Q: The target is a cupin from Bifidobacterium: MADETTKTTNETTQPAQPQPARHQCRCGGGHGKCRRDAEGHAITVEPHLGYVADLAALIDIQEEATVSRTVLREDGLRAVLFAFDKDQALSEHTAAMPVTIQVLEGRLRIGGGEREVELTAGGIVYLSARLPHTVYALEPSKMLLQMFDNRG

The starting design is a 70-residue minibinder: QPRRYHIVVTRPDGTWVIHGPFPPDPNDPSGLYVVADIPLDGRRVRVRARADPGDDLLAAELNYDDVLAQ

The predicted pose of the binder on its target:
């Protein structure tokens, strides 16, 4: 039978891209340094300034949906934007790394452990690695999630 | 206890569009399939997708182009 749309949902946060059979490093240095994140994207390991000039402008709220988009991929840090329509939620889940969530616009209810907080623009929470947590949008909202890999 | 599943549609630019959570298909005795109408490109598209019950986040992942090709 041709019902083969079954997918595992483990760890995949963006589409897999085929990699060349030969390793290609585009990190650009004469040092031979070549780093790729867990999803195969090249990251720069030399000292540099990385930036996003306007976080909220990079993502739009979509009707009846939550949208997410990775906006920084750095050595030791991944930053992901989220945009929630009103009443959208992320059900209870964990992250393997410690994370912060900063609210950029709107109003989010964030649950973790035995606590629940309601945050608006300017608010921030920290979630320990593996702490089960939830996010609920009380109104259309945007947030920045940062994942920290301090062992790399 | 009824489980609920998200549907995640991955766009070609790497953006995720997340819907739900939804209850499982009441006609599926495994409890692993979700059926939902989701908005996509100004239309509503009915999808049926299987979630993996071993995941931390209960979600069915779909590729944007595959959903449109239905």
């Amino acid at each position: 039978m041709a019902d083969e749309t079954t997918k595992t949902t483990n760890e995949t946060t963006q589409p897999a891209q085929p990699q060349p059979a030969r390793h290609q490093c585009r990190c650009g240095g004469g040092h031979g340094k070549c780093r790729r994140d867990a999803e195969g994207h090249a990251i720069t390991v030399e000292p540099h300034l990385g930036y996003v000039a306007d976080l909220a402008a990079l993502i739009d709220i979509q009707e009846e949906a939550t949208v997410s988009r990775t906006v920084l991929r750095e050595d030791g840090l991944r930053a992901v934007l989220f945009a929630f329509d009103k009443d959208q939620a992320l059900s209870e889940h964990t992250a393997a790394m410690p994370v912060t969530i900063q609210v950029l616009e709107g109003r989010l209810r964030i649950g973790g452990g035995e606590r629940e907080v309601e945050l608006t623009a300017g608010g921030i929470v920290y979630l320990s690695a593996r702490l089960p947590h939830t996010v609920y949008a009380l109104e259309p909202s945007k947030m920045l999630l940062q994942m920290f890999d301090n062992r790399g | 206890q009824p489980r609920r599943y998200h549907i995640v549609v991955t766009r070609p630019d790497g953006t995720w569009v997340i819907h739900g959570p939804f209850p499982p298909d009441p006609n599926d005795p495994s409890g692993l399939y979700v059926v939902a109408d989701i908005p996509l490109d100004g239309r509503r598209v009915r999808v049926r997708a299987r979630a993996d019950p071993g995941d931390d986040l209960l979600a069915a992942e779909l590729n944007y182009d595959d959903v449109l090709a239905q």

Where do they meet?

A: The site spans the target's strand and loop residues Q62 to R69 and Q88 to A95, along with F82. All structures and affinity changes here are computed, not measured. Each candidate is compared with its parent, the best design so far.

Q: What happens with R to F at position 11? In the binder's first strand, R11 just grazes target Q62.

A: Predicted affinity decreases sharply. The candidate cannot be placed reliably on the target, so its contacts offer no explanation.

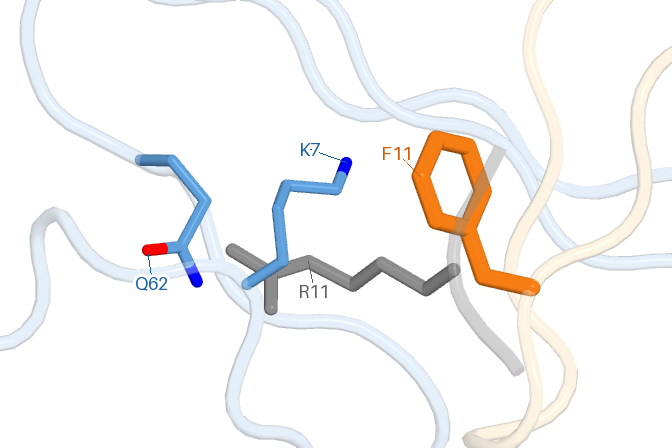
R to F at position 11 near target K7 and Q62, with the old side chain gray, the new one orange and target residues blue. Each close-up shows one of several predicted models, with close polar atoms joined by dashes; a bond that most other predictions lack is treated as absent in the text.

Q: And P to L at position 39, where the third strand's proline rests against target E64?

A: Predicted affinity increases, and this candidate becomes the parent. The binder shifts, and L39 contacts both E63 and E64 of the target. Leucine's longer reach probably suits this loop.

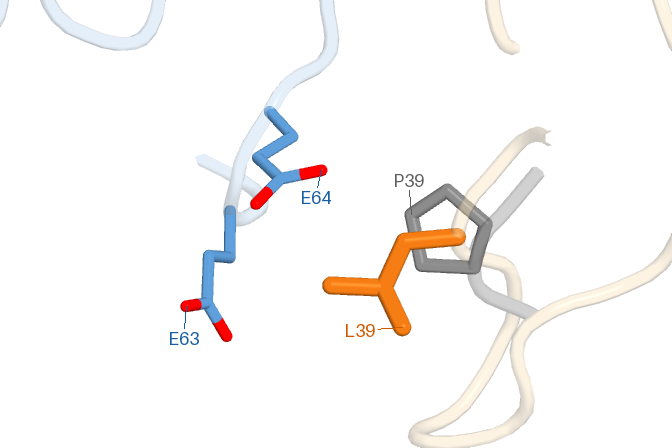
P to L at position 39, beside target E63 and E64.

Q: Binder loop residue D56 brushes target T94. What about D to S at position 56?

A: Predicted affinity is essentially unchanged, so the parent stays. In a shifted pose, serine hydrogen-bonds to the backbone of T94, with no evident net benefit.

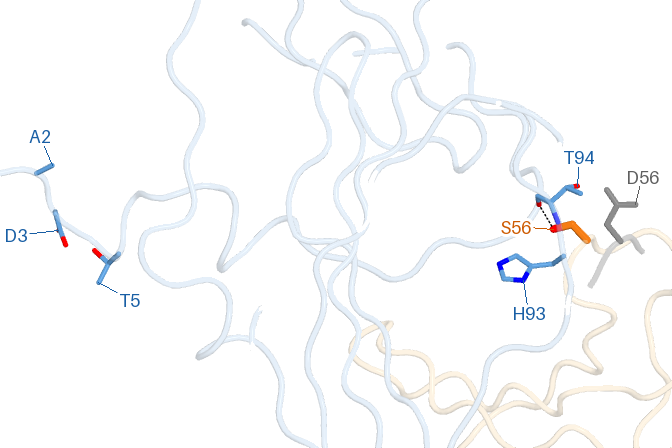
D to S at position 56, with target A2, D3, T5, H93 and T94.

Q: In the second strand, I18 makes a backbone hydrogen bond with target T66 and nestles against T66 and L90. How does I to L at position 18 fare?

A: There is a large decrease in predicted affinity, and no dependable pose emerges. Both residues are hydrophobic, so shape may matter: isoleucine branches nearer the backbone, which favors strands.

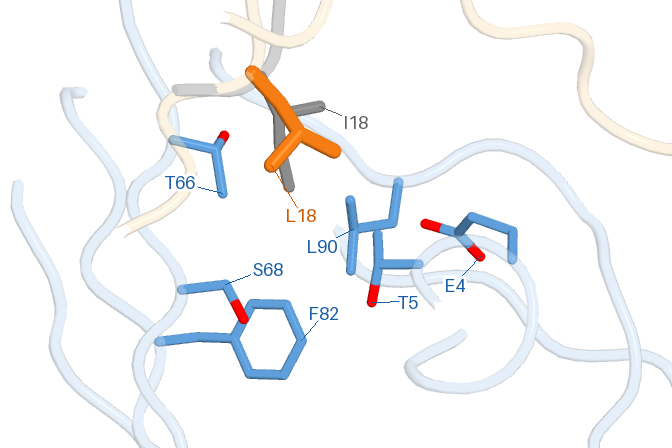
I to L at position 18, with target residues including T66, S68, F82 and L90.

Q: What about H to F at position 6 together with D to G at position 13? H6, in the first strand, touches target L90 and hydrogen-bonds to the backbone and side chain of S91. Loop residue D13 has no lasting target contact.

A: Predicted affinity decreases greatly. The binder sits differently, with F6 making no consistent contact and G13 skimming target R69. Phenylalanine lacks histidine's hydrogen-bonding groups, which may contribute, but the two substitutions cannot be judged separately.

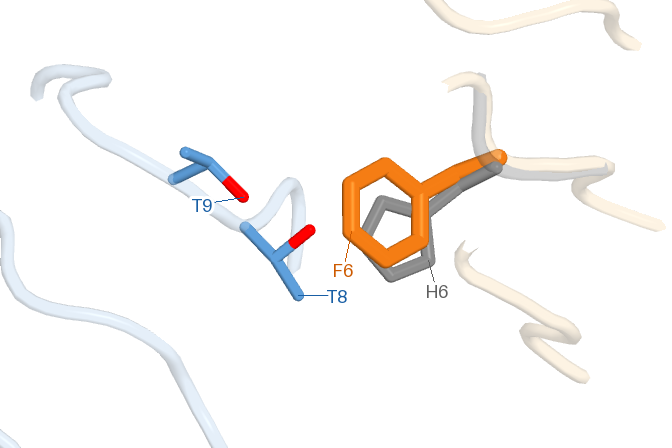
H to F at position 6 near target T8 and T9, with the old binder laid onto the new pose.

Q: R44, in the fourth strand, forms a salt bridge with target E64. What does R to M at position 44 do?

A: It brings a steep decrease in predicted affinity and leaves the binder's placement uncertain. Neutral methionine cannot pair with glutamate's charge, which is the likely cause.

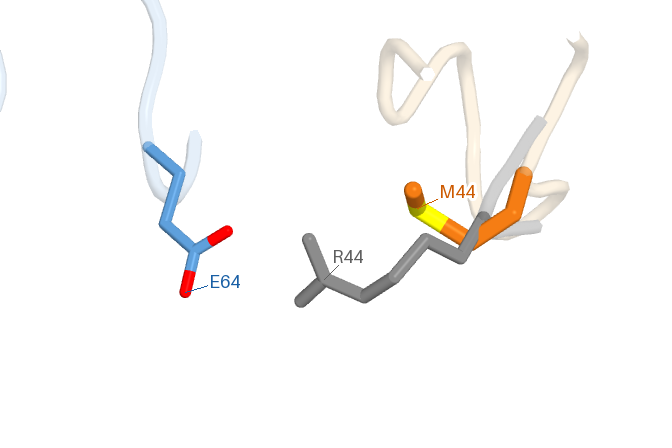
R to M at position 44, beside target E64.

Q: How about L to Y at position 39, where leucine lies against target E63 and E64?

A: Predicted affinity decreases. Tyrosine keeps both contacts and adds a hydrogen bond to E63, but the pose moves. The bulky ring may fit less comfortably.

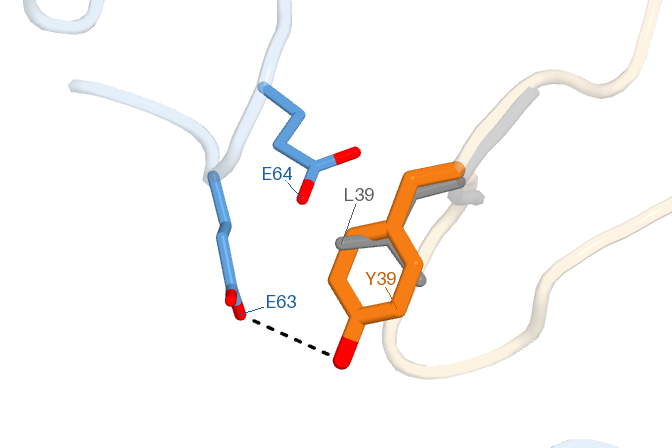
L to Y at position 39 near target E63 and E64, with the old binder overlaid on the new pose.

Q: Binder loop residue L57 leans on target S91 and H93. What follows from L to S at position 57?

A: Predicted affinity holds about level, and leucine stays. Serine makes no stable contact, and as the binder shifts, H6 loses its hydrogen bonds to target S91 and I18 leaves target L90. The contacts don't explain why this costs so little.

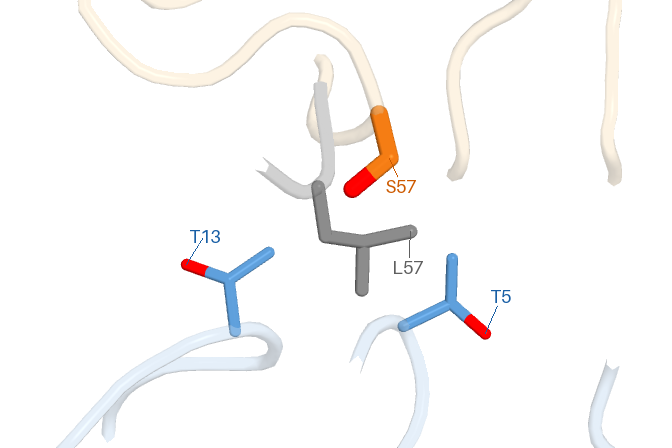
L to S at position 57 near target T5 and T13, with the old binder superimposed on the new pose.

Q: And L to F at position 39, again replacing the leucine against target E63 and E64?

A: The result is a decrease in predicted affinity. Phenylalanine touches both glutamates from a shifted pose. With both rings trailing leucine, this spot seems to prefer a medium-sized aliphatic side chain.

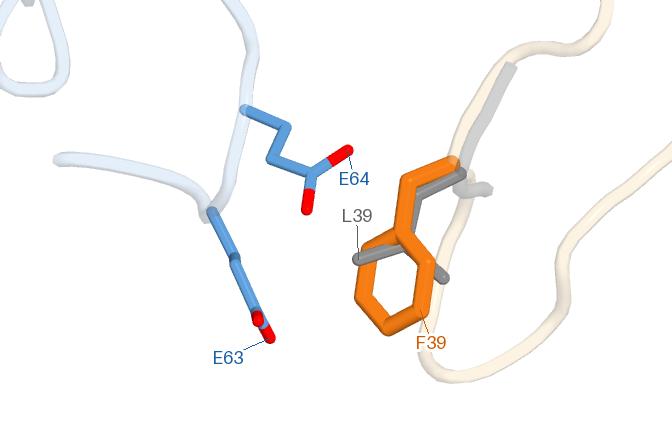
L to F at position 39, beside target E63 and E64.

Q: What about G to F at position 20, a loop glycine in faint contact with target Q88 and A89?

A: Predicted affinity decreases sharply, and the model settles on no reliable arrangement. There may be no room for a ring, or the loop may need glycine's backbone freedom.

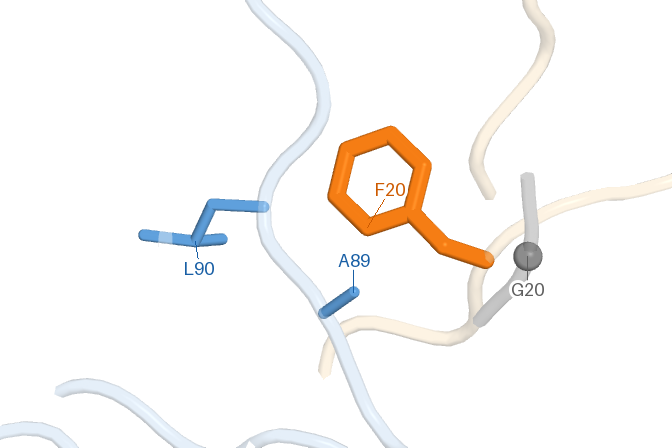
G to F at position 20, with target A89 and L90.

Q: Does G to F at position 54 matter? That loop glycine makes no regular contact with the target.

A: Predicted affinity hardly changes, and the parent stands. The pose shifts, but phenylalanine finds no steady partner either, probably because it lies outside the interface.

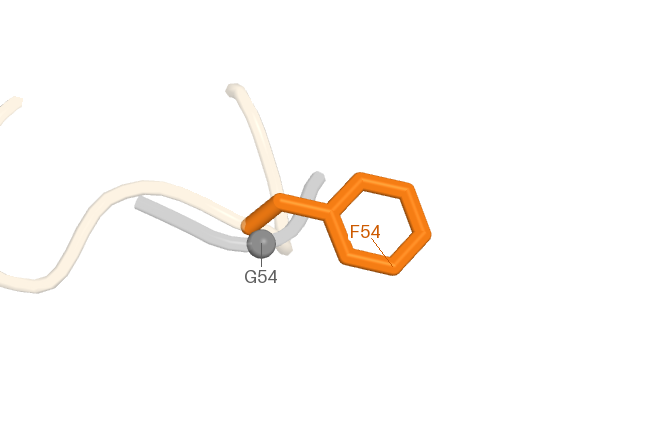
G to F at position 54, with no target residue close enough to draw.

Q: Suppose H to Y at position 19 comes with L to P at position 58. H19, in the second strand, touches target A65 and hydrogen-bonds to the backbone of E64. Loop residue L58 has no persistent contact.

A: Predicted affinity increases, and both substitutions carry forward. In the adjusted pose, Y19 stays against A65 without the hydrogen bond, while P58 lightly touches target E92. Tyrosine may cover the alanine well, or proline may stiffen the loop, but neither can be credited alone.

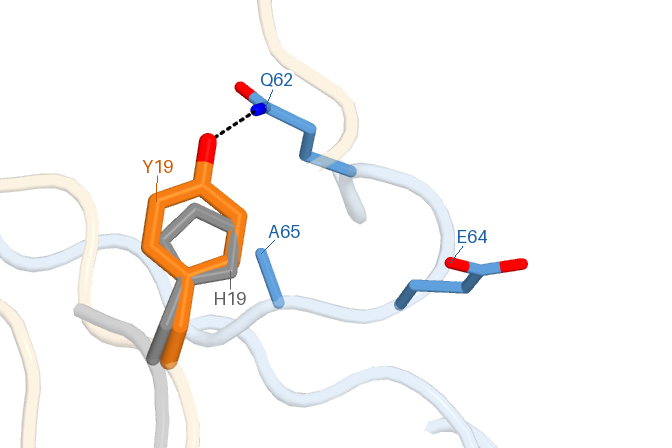
H to Y at position 19, with target Q62, E64 and A65.

Q: W16, also in the second strand, shares a backbone hydrogen bond with target S68. How does W to Q at position 16 compare?

A: An increase in predicted affinity makes this the new parent. The binder shifts and Q16 keeps the same bond, so the contacts leave the gain unexplained. A smaller, polar side chain may be easier to accommodate here.

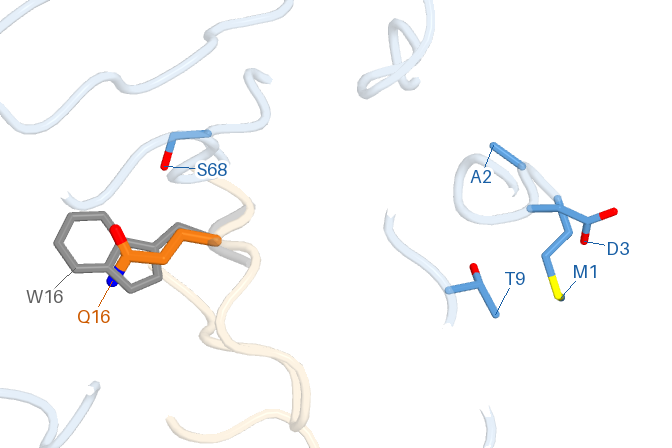
W to Q at position 16, with target M1, A2, D3, T9 and S68.

Q: What of E to R at position 61, a fifth-strand residue without a steady target partner?

A: Predicted affinity stays much the same, and the substitution is not kept. The pose moves, but arginine also remains unengaged, which may be why reversing the charge matters little.

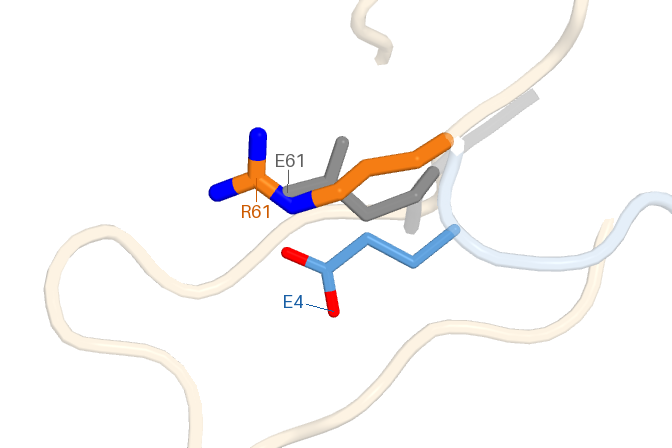
E to R at position 61, near target E4.

Q: And L to F at position 40, where the third strand's leucine makes no sustained target contact?

A: There is no appreciable change in predicted affinity, so the parent remains. F40 has no firm contact either. Elsewhere, binder Y19 gains a hydrogen bond to target Q62 and binder H6 loses touch with target L90, changes that may offset each other.

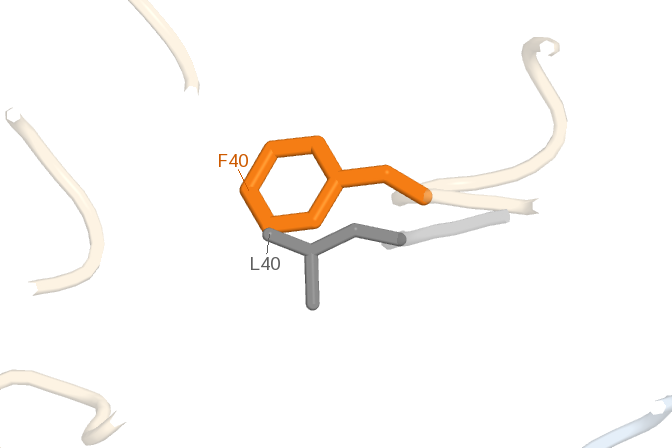
L to F at position 40, with no target residue near enough to show.

Q: What about I to N at position 18 with L to V at position 57? In the parent, I18 has its backbone bond to target T66 and touches T66 and L90, while L57 meets target L90 and H93.

A: Predicted affinity decreases steeply. N18 keeps its T66 contacts but loses L90, and V57 has no stable partner. The shifted binder brings V17 against target V67, while H6 loses target L90 and its hydrogen bonds to S91. Reduced hydrophobic cover of L90 is a plausible cause, though each substitution's share is unknown.

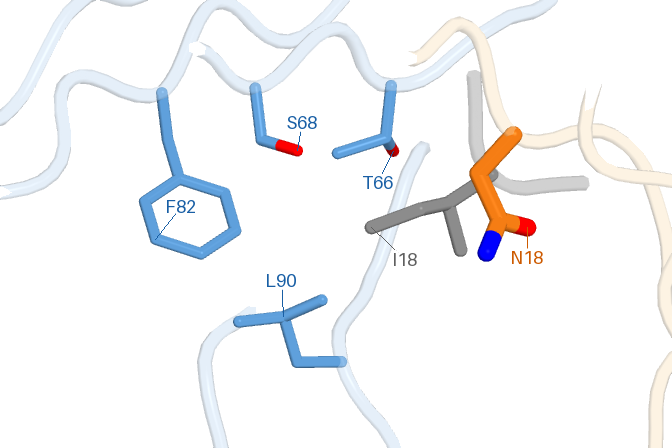
I to N at position 18, with target T66, S68, F82 and L90.

Q: Which design ranks highest overall?

A: It combines W to Q at position 16, H to Y at position 19, P to L at position 39 and L to P at position 58. Its predicted affinity is far above the starting design's, and its interface is modelled with confidence.

Its sequence is: QPRRYHIVVTRPDGTQVIYGPFPPDPNDPSGLYVVADILLDGRRVRVRARADPGDDLPAAELNYDDVLAQ

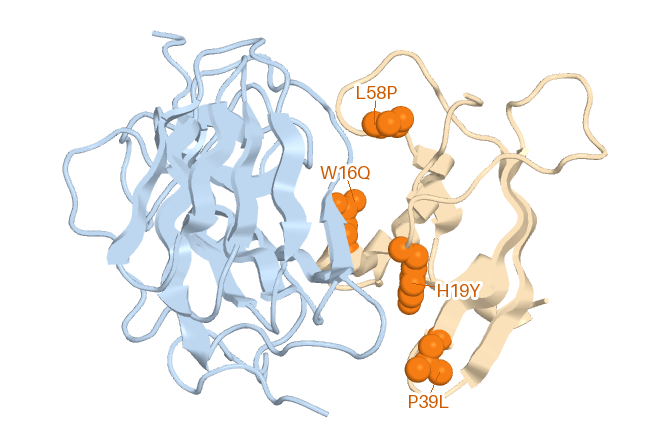
The final complex, with the target pale blue, the binder pale orange and side chains that differ from the start as orange spheres.

Q: So what does this target want from a binder?

A: The predictions favor a strand that pairs with the target's backbone, Q16 with target S68 and I18 with target T66. Position 16 does better with glutamine than tryptophan, and position 18 with isoleucine than leucine. Binder H6, I18 and L57 gather around target L90, with H6 also hydrogen-bonding to S91, although one candidate loses both L57 and those bonds at little predicted cost.

Along the target's Q62 to A65 loop, they favor arginine at 11 for a hydrogen bond to Q62, leucine at 39 against E63, and arginine at 44 for the salt bridge to E64. Tyrosine at 19, against A65, is supported only in combination with proline at 58.

They argue against aromatic rings at 39, phenylalanine at 11 or 20, losing the charge at 44 and replacing I18, and they suggest caution in replacing H6.